# Mutating a nanobody against a DUF4440 domain-containing protein from Pseudomonadota

Target: MHTKALLDELVALETKLHQPSTRGDRQRLAALLHDDFREIGRSGLTYDRDQVLDALPREASPDAIHGDAFQLSLLADGLALLTYRSVRTDAQGITGSHTLRSSLWQRDTLGWRMRFHQGTPCAPFA

Starting nanobody, numbered sequentially along its chain: EVQLVESGGGLVQAGGSLRLFCAASGFTFSKAHMAWLRQAPGKRREWVALIAKDGSTKYADSVKDRFTISRDNAKNTVSLQMNSLKPEDTAIYFCARILPFDQLLWGQGTQVTVSS

Predicted starting complex, target first:
Amino acid sequence: MHTKALLDELVALETKLHQPSTRGDRQRLAALLHDDFREIGRSGLTYDRDQVLDALPREASPDAIHGDAFQLSLLADGLALLTYRSVRTDAQGITGSHTLRSSLWQRDTLGWRMRFHQGTPCAPFA
Amino acid sequence: EVQLVESGGGLVQAGGSLRLFCAASGFTFSKAHMAWLRQAPGKRREWVALIAKDGSTKYADSVKDRFTISRDNAKNTVSLQMNSLKPEDTAIYFCARILPFDQLLWGQGTQVTVSS
């Protein structure tokens, strides 16, 4: 298994999960989340899978999320840690909300599903 | 359709008080985490206060001990009591729902202007 190919796959899945079309479609969103999914947000607030699925706005914010500096760590067969940094860009093109992010992806017979996500606020990137 | 409608803004002298209100609809309010944000002219939108679904609260340092966020799950409202107002509190104030993956929904906002 090529590490770069897995990195590209998980980056695509992470990016897909952030898309409004995915978040606005409960079935598509549910397919990306592990049954035991949990999240800790930038504010320290927590969500489980049902809370994520119940909060399915089709279009919430004009702000765009841009991620880069993705790094993959394959922790075990079918268990991968993806870390990256992100910014939010508003409709006027102004960037902010700099965040260091980590996602745990778990593979089963249905494919890769996000098991855990956490965002940590940080200073603007150098 | 999710809607957040802010009210209660206006012009007030420094040292004065205002109470902002937010009427929410289109989602299960009692399960939602809510916040107030503000945006001063030429500055980025910044968080002011949040209130979790369980009622716990957190405040930005600049407003701690002067502002109080509260919620009424029976009326689907969030309020922000603002005391000891300063000119630097002048901003458009937005009610917001805090969503998973750090997404925010906010309303059109209400202007608060604090004169010296």
């Amino acid at each position: 298994m090529h590490t770069k190919a897995l990195l590209d796959e998980l980056v695509a899945l992470e990016t897909k999960l952030h898309q409004p079309s995915t978040r606005g479609d409960r079935q598509r969103l549910a397919a990306l989340l592990h049954d035991d999914f949990r999240e800790i947000g930038r504010s320290g607030l927590t969500y489980d899978r049902d809370q994520v699925l119940d909060a399915l706005p089709r279009e919430a914010s004009p702000d765009a999320i841009h991620g880069d500096a993705f790094q993959l760590s394959l922790l075990a067969d079918g268990l991968a840690l993806l870390t990256y940094r992100s910014v939010r860009t508003d409709a006027q093109g102004i960037t902010g909300s700099h965040t260091l992010r980590s996602s745990l992806w778990q593979r089963d017979t249905l494919g890769w599903r996000m098991r855990f996500h956490q965002g940590t606020p940080c200073a603007p990137f150098a | 359709e999710v809607q957040l409608v802010e009210s209660g803004g206006g012009l007030v002298q420094a040292g004065g008080s205002l109470r902002l209100f937010c009427a929410a609809s289109g989602f299960t309010f009692s399960k939602a985490h809510m916040a107030w944000l503000r945006q001063a002219p030429g500055k980025r939108r910044e968080w002011v206060a949040l209130i979790a679904k369980d009622g716990s609260t957190k405040y930005a340092d600049s407003v701690k001990d002067r502002f109080t966020i509260s919620r009424d799950n029976a009326k689907n409202t969030v309020s922000l009591q603002m005391n000891s107002l300063k000119p630097e509190d002048t901003a458009i104030y937005f009610c917001a729902r805090i969503l998973p993956f750090d997404q925010l929904l906010w309303g059109q906002g209400t202007q608060v202007t604090v004169s010296s």

All structures and binding outcomes described here were computed rather than measured.

## Round 1: Leu99→Glu and Asp102→Val

In the nanobody's CDR3, Leu99 rested on target Pro57, while Asp102 formed a salt bridge with target Arg101 and a hydrogen bond to the backbone of target Arg42. The double variant was predicted to be a far weaker binder than the starting design, which remained the working design.

No reliable complex emerged. Losing the salt bridge was a plausible cause, but the two mutations could not be separated.

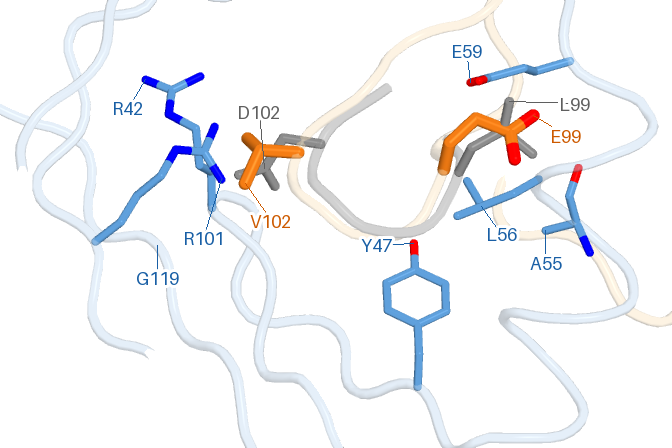
Leu99→Glu and Asp102→Val near target Arg42, Ala55 and Arg101, with old side chains gray, new ones orange and target residues blue. Dashes in these pictures mark polar contacts in a single prediction; the discussion ignores those that don't recur across predictions.

## Round 2: Asp102→Pro

Besides those polar contacts, Asp102 lay against target Gly41 and hydrogen-bonded through its backbone to target Arg88. With proline installed, the nanobody was predicted to be a far inferior binder.

Again, no dependable pose was found. Proline lacks both a charge and a backbone NH, and it restricts the loop's shape, so several features of this site were probably disrupted together.

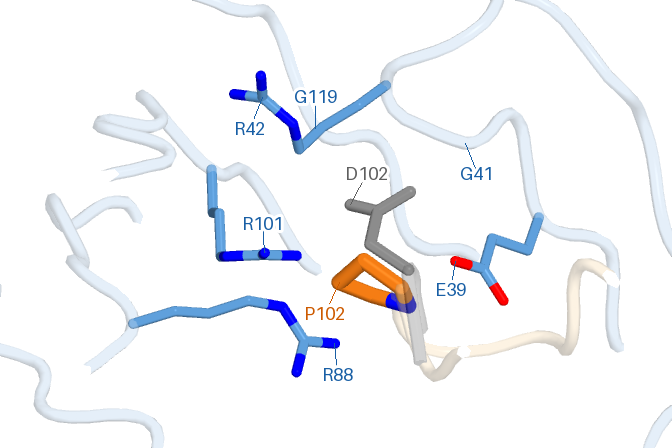
Asp102→Pro with target Arg42, Arg88 and Arg101.

## Round 3: Ile98→Gly

Ile98, in CDR3, lay against target Leu45 and made a backbone hydrogen bond to target Tyr47. Taken on its own, the change to glycine appeared to disfavor predicted binding.

Gly98 only grazed Tyr47. Removing the side chain probably left this patch of target strand uncovered and made the loop more flexible.

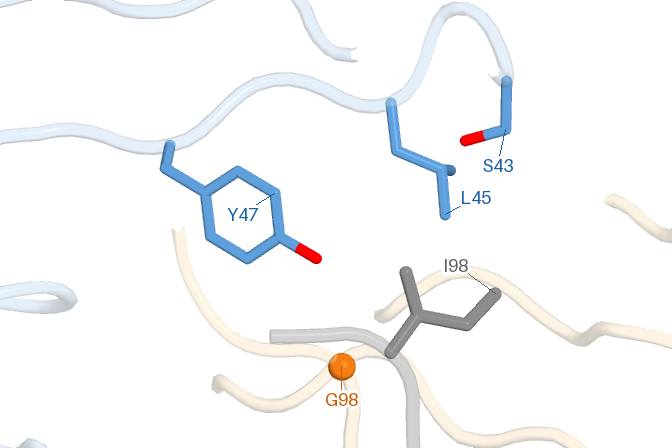
Ile98→Gly with target Ser43, Leu45 and Tyr47.

## Round 4: His33→Asn and Leu104→Tyr

His33, in CDR1, sat against target Leu45 and Tyr47, while Leu104, in CDR3, merely brushed target Ser61. In silico, the pair looked like an upgrade, and this variant became the working design.

Asn33 stayed against Leu45 and hydrogen-bonded to Tyr47, whereas Tyr104 found no stable partner. The nanobody's Phe101 also gained a backbone hydrogen bond to target Arg88. The small amide may have suited Tyr47 better than the histidine ring, but neither mutation was tested alone.

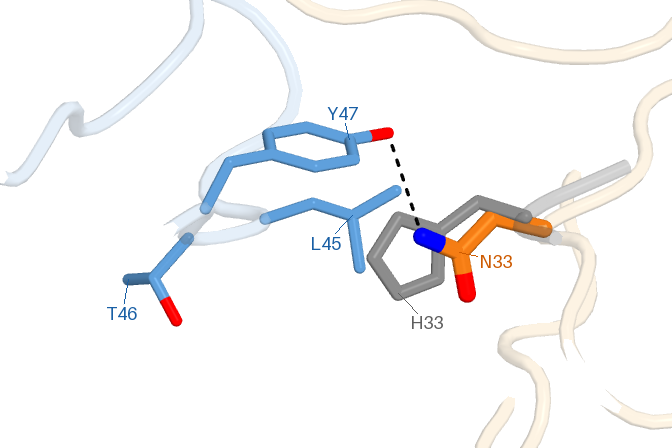
His33→Asn with target Leu45, Thr46 and Tyr47.

## Round 5: Tyr104→Arg

The newly introduced Tyr104 had no persistent contact with the target. With arginine there, the modelled grip neither tightened nor loosened appreciably, and tyrosine stayed.

Arg104 formed a salt bridge with target Asp63 and a backbone hydrogen bond to Ser61, but also lay against the positive Arg88, which lost its bond to the nanobody's Phe101. The gains and losses may have cancelled.

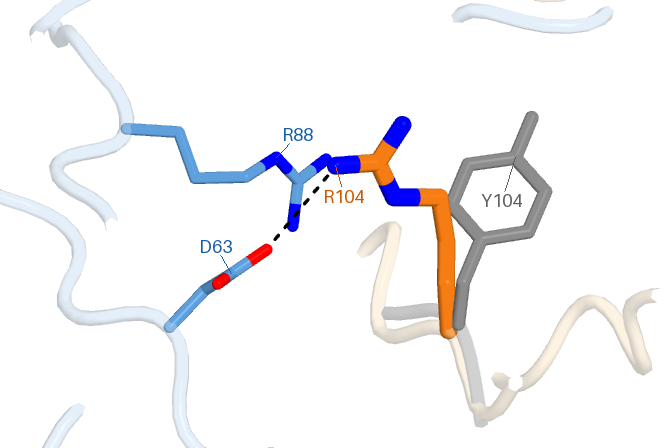
Tyr104→Arg with target Asp63 and Arg88.

## Round 6: Ile98→Thr

Ile98 still lay on target Leu45, with its backbone bonded to Tyr47. With threonine in its place, the nanobody was expected to bind the target less well.

Thr98 kept the Leu45 contact and hydrogen-bonded to Tyr47, but the nanobody's Asn33 lost its own bond to that tyrosine. The short polar side chain may have merely displaced an existing partner while offering less nonpolar surface.

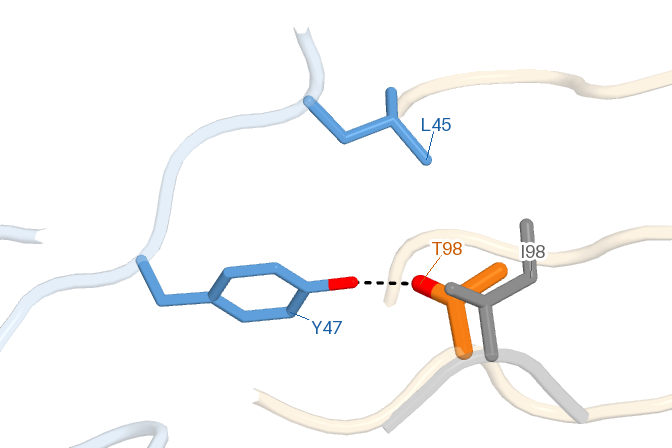
Ile98→Thr with target Leu45 and Tyr47.

## Round 7: Phe101→Asn

Phe101, in CDR3, nestled among target Arg23, Phe37, Val52, Leu56, Met114 and His117, with backbone hydrogen bonds to Glu39 and Arg88. The asparagine variant was predicted to be a weaker binder than the working design.

Asn101 kept the backbone bonds and the Arg23 contact and added a hydrogen bond to target His18, but lost the hydrophobic contacts. A small amide was probably a poor filling for this largely nonpolar pocket.

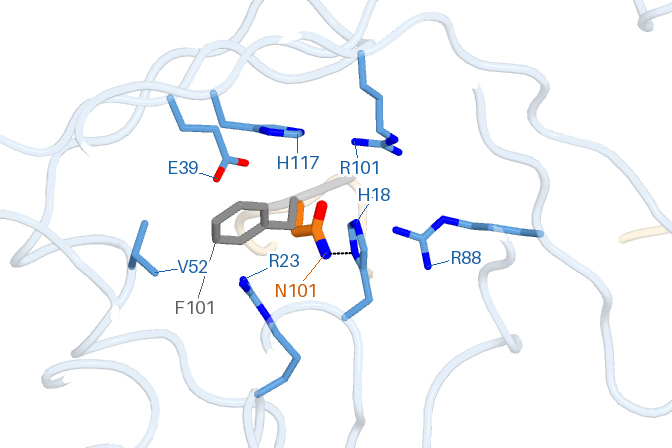
Phe101→Asn with target His18, Arg23, Glu39, Val52 and His117.

## Round 8: Leu50→Asn

Leu50, in CDR2, made only glancing contact with target Ser43 in the working design. With asparagine installed, the nanobody was computed to be an inferior binder.

Asn50 touched Ser43 just as lightly, so the contacts did not explain the loss. Nonpolar bulk here may have helped support the nanobody's own binding surface.

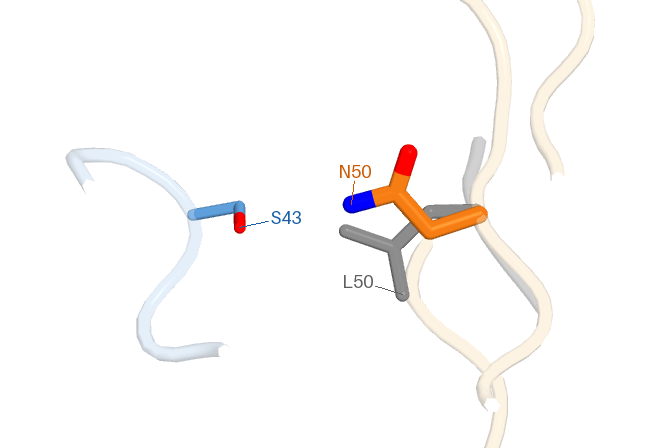
Leu50→Asn with target Ser43.

## Round 9: Leu50→Ile

The same Leu50, at the fringe of target Ser43, was next exchanged for its isomer. On its own, this mutation appeared neutral for predicted binding, and leucine was retained.

Ile50 lightly touched target Ser43 and Leu45. Together with the asparagine result, this suggested that hydrophobic character mattered more here than exact branching.

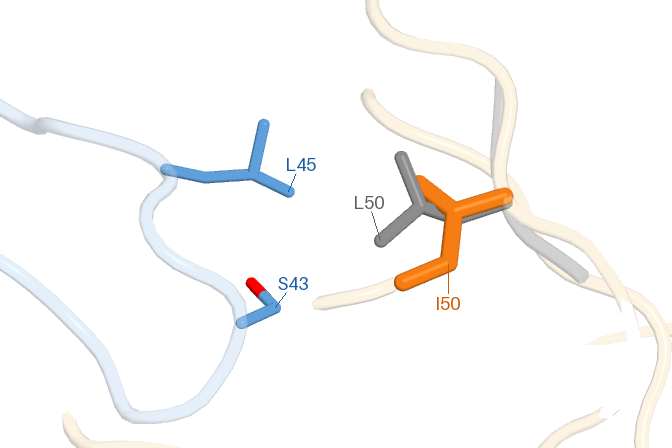
Leu50→Ile with target Ser43 and Leu45.

## Round 10: Phe101→Gly and Asp102→Ser

Phe101 filled the pocket around target Phe37 and Met114, and its neighbor Asp102 paired with target Arg101. In silico, replacing both looked like a severe downgrade.

The variant had no credible docked pose. Nonpolar bulk and negative charge were removed together, probably stripping the loop of its main anchors, although the share of each was unknown.

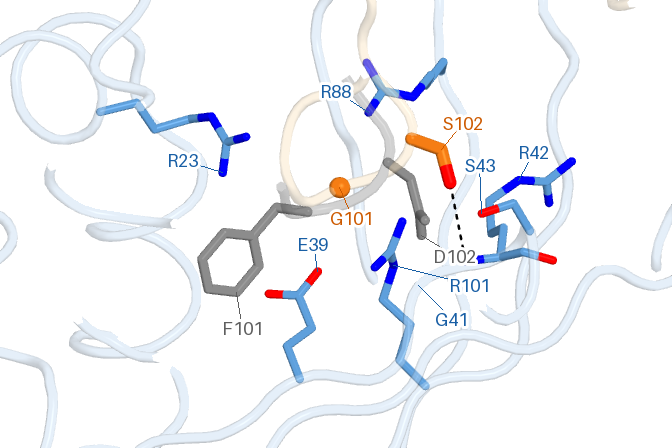
Phe101→Gly and Asp102→Ser with target Glu39, Arg42, Arg88 and Arg101.

## Round 11: Ile98→Glu

Ile98 covered target Leu45 and was linked through its backbone to Tyr47. With glutamate there, the predicted grip tightened, and the mutation joined Asn33 and Tyr104 in the working design.

Glu98 hydrogen-bonded to both target Ser43 and Tyr47, while the nanobody's Leu50 settled against Leu45. Unlike glycine or threonine, glutamate apparently had the reach to engage both hydroxyl-bearing residues, which may have outweighed the loss of isoleucine's packing.

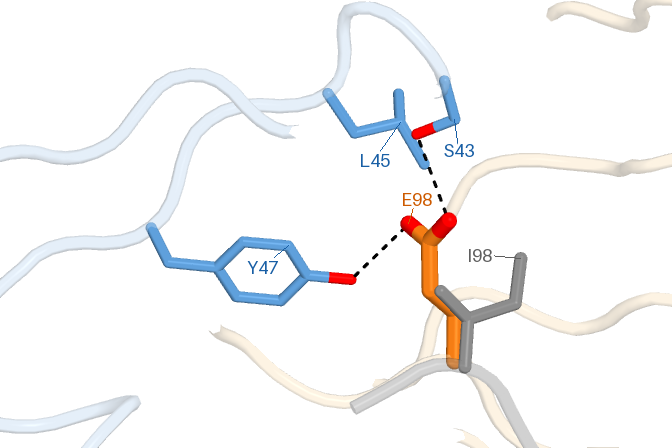
Ile98→Glu with target Ser43, Leu45 and Tyr47.

## Round 12: Gln103→Ser

Gln103, in CDR3, only skimmed target Arg23, Leu56, Glu59 and Arg88. With serine in place, the nanobody was expected to bind better, and this variant became the working design.

Ser103 sat against target Glu59 and hydrogen-bonded to it. The nanobody's Tyr104 gained a backbone-to-backbone bond with target Ala60, and its Val2 met target Arg58. The shorter side chain probably let this target loop draw closer.

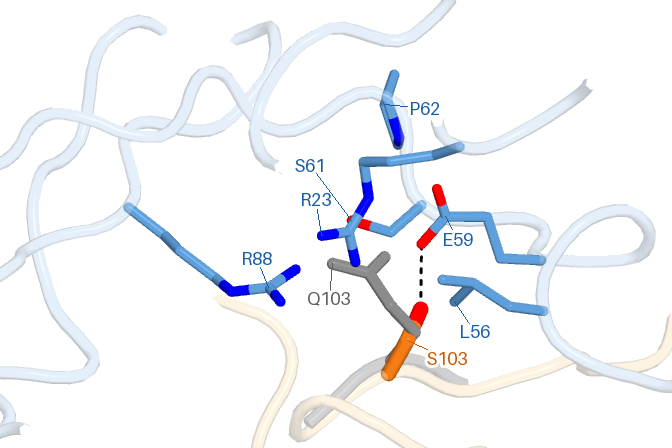
Gln103→Ser with target Arg23, Leu56, Glu59 and Arg88.

## Round 13: Phe101→Met

Phe101 now contacted target Phe37, Val52, Met114 and His117. The methionine variant was predicted to be neither stronger nor weaker than the working design, so phenylalanine stayed.

Met101 lay against target Phe37, Val52 and Leu56 and preserved the backbone bonds to Glu39 and Arg88. Set beside the asparagine result, this implied that the pocket needed a large hydrophobic group but not necessarily a ring.

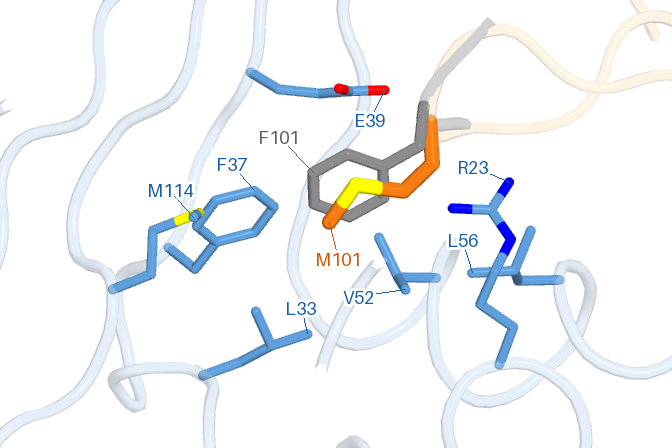
Phe101→Met with target Phe37, Glu39, Val52, Leu56 and Met114.

## Round 14: Pro100→Met

Pro100, in CDR3, rested on target Tyr47 and Val52. With methionine installed, the nanobody was modelled as an inferior binder.

Met100 kept Val52 but left Tyr47, reaching toward target Leu33 and Phe37. The nanobody's Asn33 lost its bond to Tyr47, and its Val2 and Gly26 lost target Arg58. Despite new contacts elsewhere, exchanging the rigid ring for a long side chain seemed to shift the nanobody unfavorably.

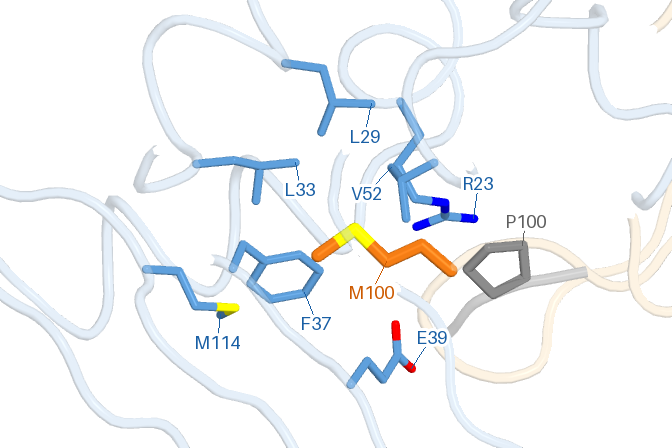
Pro100→Met with target Leu33, Phe37 and Val52.

## Round 15: Leu99→Arg

Leu99 now lay against target Ala55 and Glu59. Taken alone, the change to arginine appeared to disfavor predicted binding strongly.

Arg99 hydrogen-bonded to the backbones of target Ala55 and Leu56 but formed no salt bridge with Glu59. The nanobody's Val2 lost its packing on target Arg58, and its Glu98 lost that on Tyr47. A long, charged side chain probably fitted poorly against this helix, although the contacts hardly explained so large a drop.

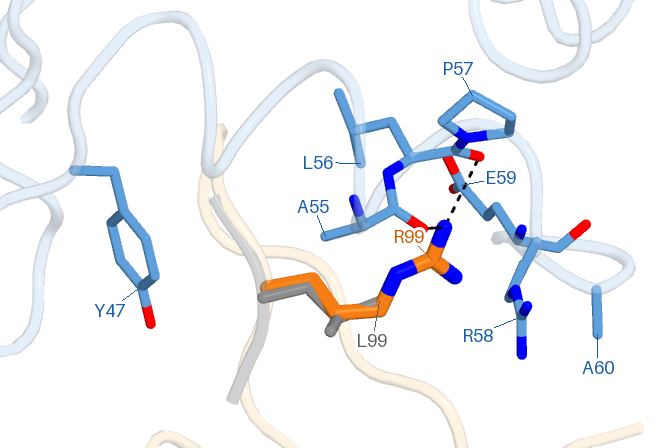
Leu99→Arg with target Ala55, Leu56, Arg58 and Glu59.

## Round 16: Asp102→Glu

Asp102 was salt-bridged to target Arg101 and bonded to the Arg42 backbone, close to the like-charged Glu39. In silico, lengthening it to glutamate looked like a downgrade.

Glu102 retained all these interactions and added a backbone bond to target Arg88, so its contacts gave no clear reason. The extra methylene may have strained a site fitted to aspartate.

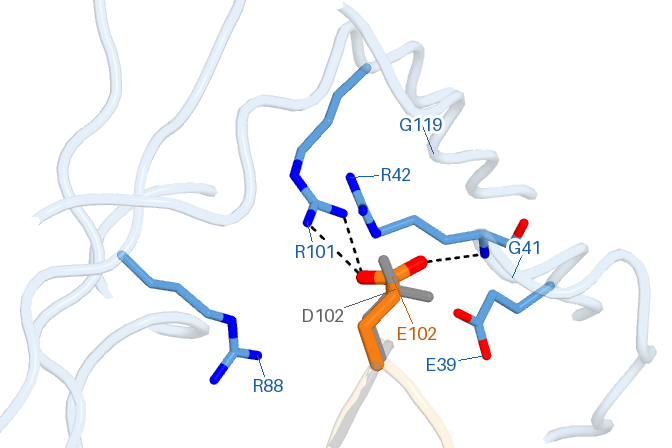
Asp102→Glu with target Glu39, Arg42, Arg88 and Arg101.

## Round 17: Leu99→Asn and Pro100→Val

Leu99 touched target Ala55 and Glu59, and Pro100 touched Tyr47 and Val52. The predicted grip of the double variant loosened sharply.

Asn99 kept only Ala55, while Val100 contacted target Phe37, Glu39, Val52 and Leu56. The nanobody's Phe101 lost Phe37 and Val52, suggesting that the rearranged loop had partly dislodged it from its pocket. Neither mutation could be blamed alone.

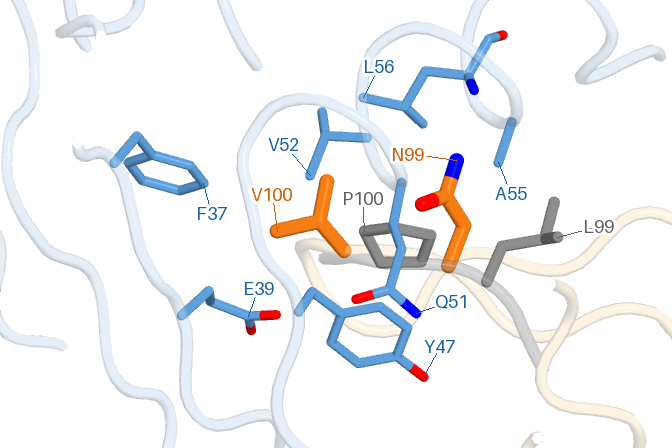
Leu99→Asn and Pro100→Val with target Phe37, Tyr47, Val52 and Ala55.

## Round 18: Arg97→Met

Arg97, at the base of CDR3, sat near the like-charged target Arg58. With methionine in place, the nanobody was expected to bind about as well as before, and arginine was kept.

Met97 made no lasting target contact. Any relief of repulsion may have been offset as the nanobody's Gly26 and Glu98 lost backbone bonds to target Arg58 and Tyr47, respectively.

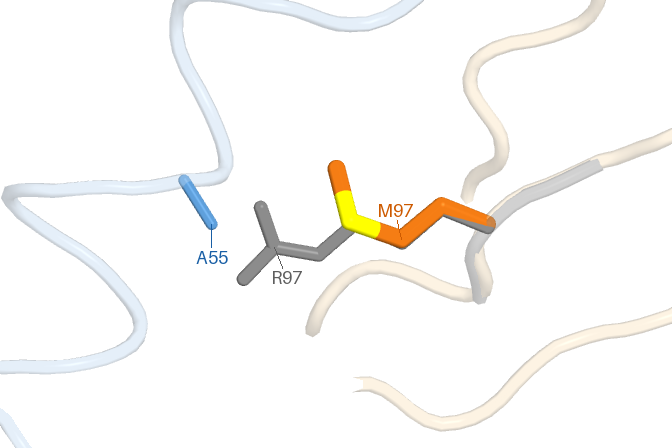
Arg97→Met with target Ala55.

## The final design

The best design was the round 12 variant, carrying His33→Asn, Ile98→Glu, Gln103→Ser and Leu104→Tyr. It was predicted to bind far better than the starting nanobody, with a confidently modelled interface.

Final sequence: EVQLVESGGGLVQAGGSLRLFCAASGFTFSKANMAWLRQAPGKRREWVALIAKDGSTKYADSVKDRFTISRDNAKNTVSLQMNSLKPEDTAIYFCARELPFDSYLWGQGTQVTVSS

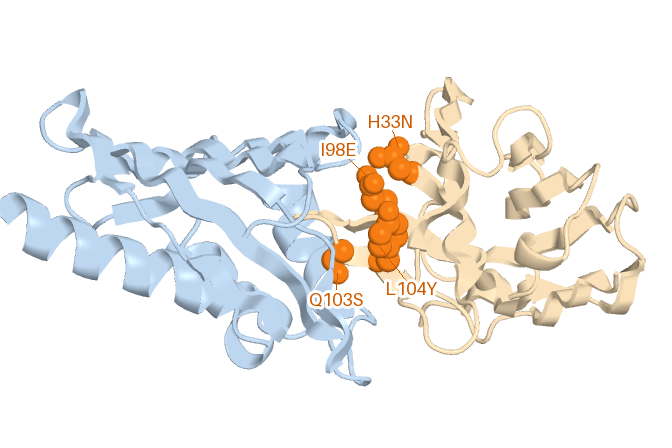
The final complex, with the target pale blue, the nanobody pale orange and the side chains that differed from the start as orange spheres.

## What this target wants from a binder

The predictions favored an interface carried by CDR3. At its center were a large hydrophobic residue at nanobody position 101, phenylalanine or methionine, in the pocket around target Phe37 and Val52, and an aspartate at 102 paired with target Arg101. Leu99 and Pro100 were best left in place against the target's Ala55 and Val52.

Around this core, the predictions favored well-placed polar groups: glutamate at 98 reaching target Ser43 and Tyr47, and a small serine at 103 meeting target Glu59. Asn33 also bonded to Tyr47, although its benefit was seen only together with Tyr104. Position 50 suited leucine or isoleucine, while 97 and 104 each tolerated the alternative tried against the working design.

The changes to avoid, by these predictions, were glycine or threonine at 98, arginine at 99, a small polar side chain at 50 or 101, and replacement of Pro100 or Asp102, the latter even by glutamate. New hydrogen bonds or salt bridges did not reliably improve predicted binding when existing contacts were lost in exchange.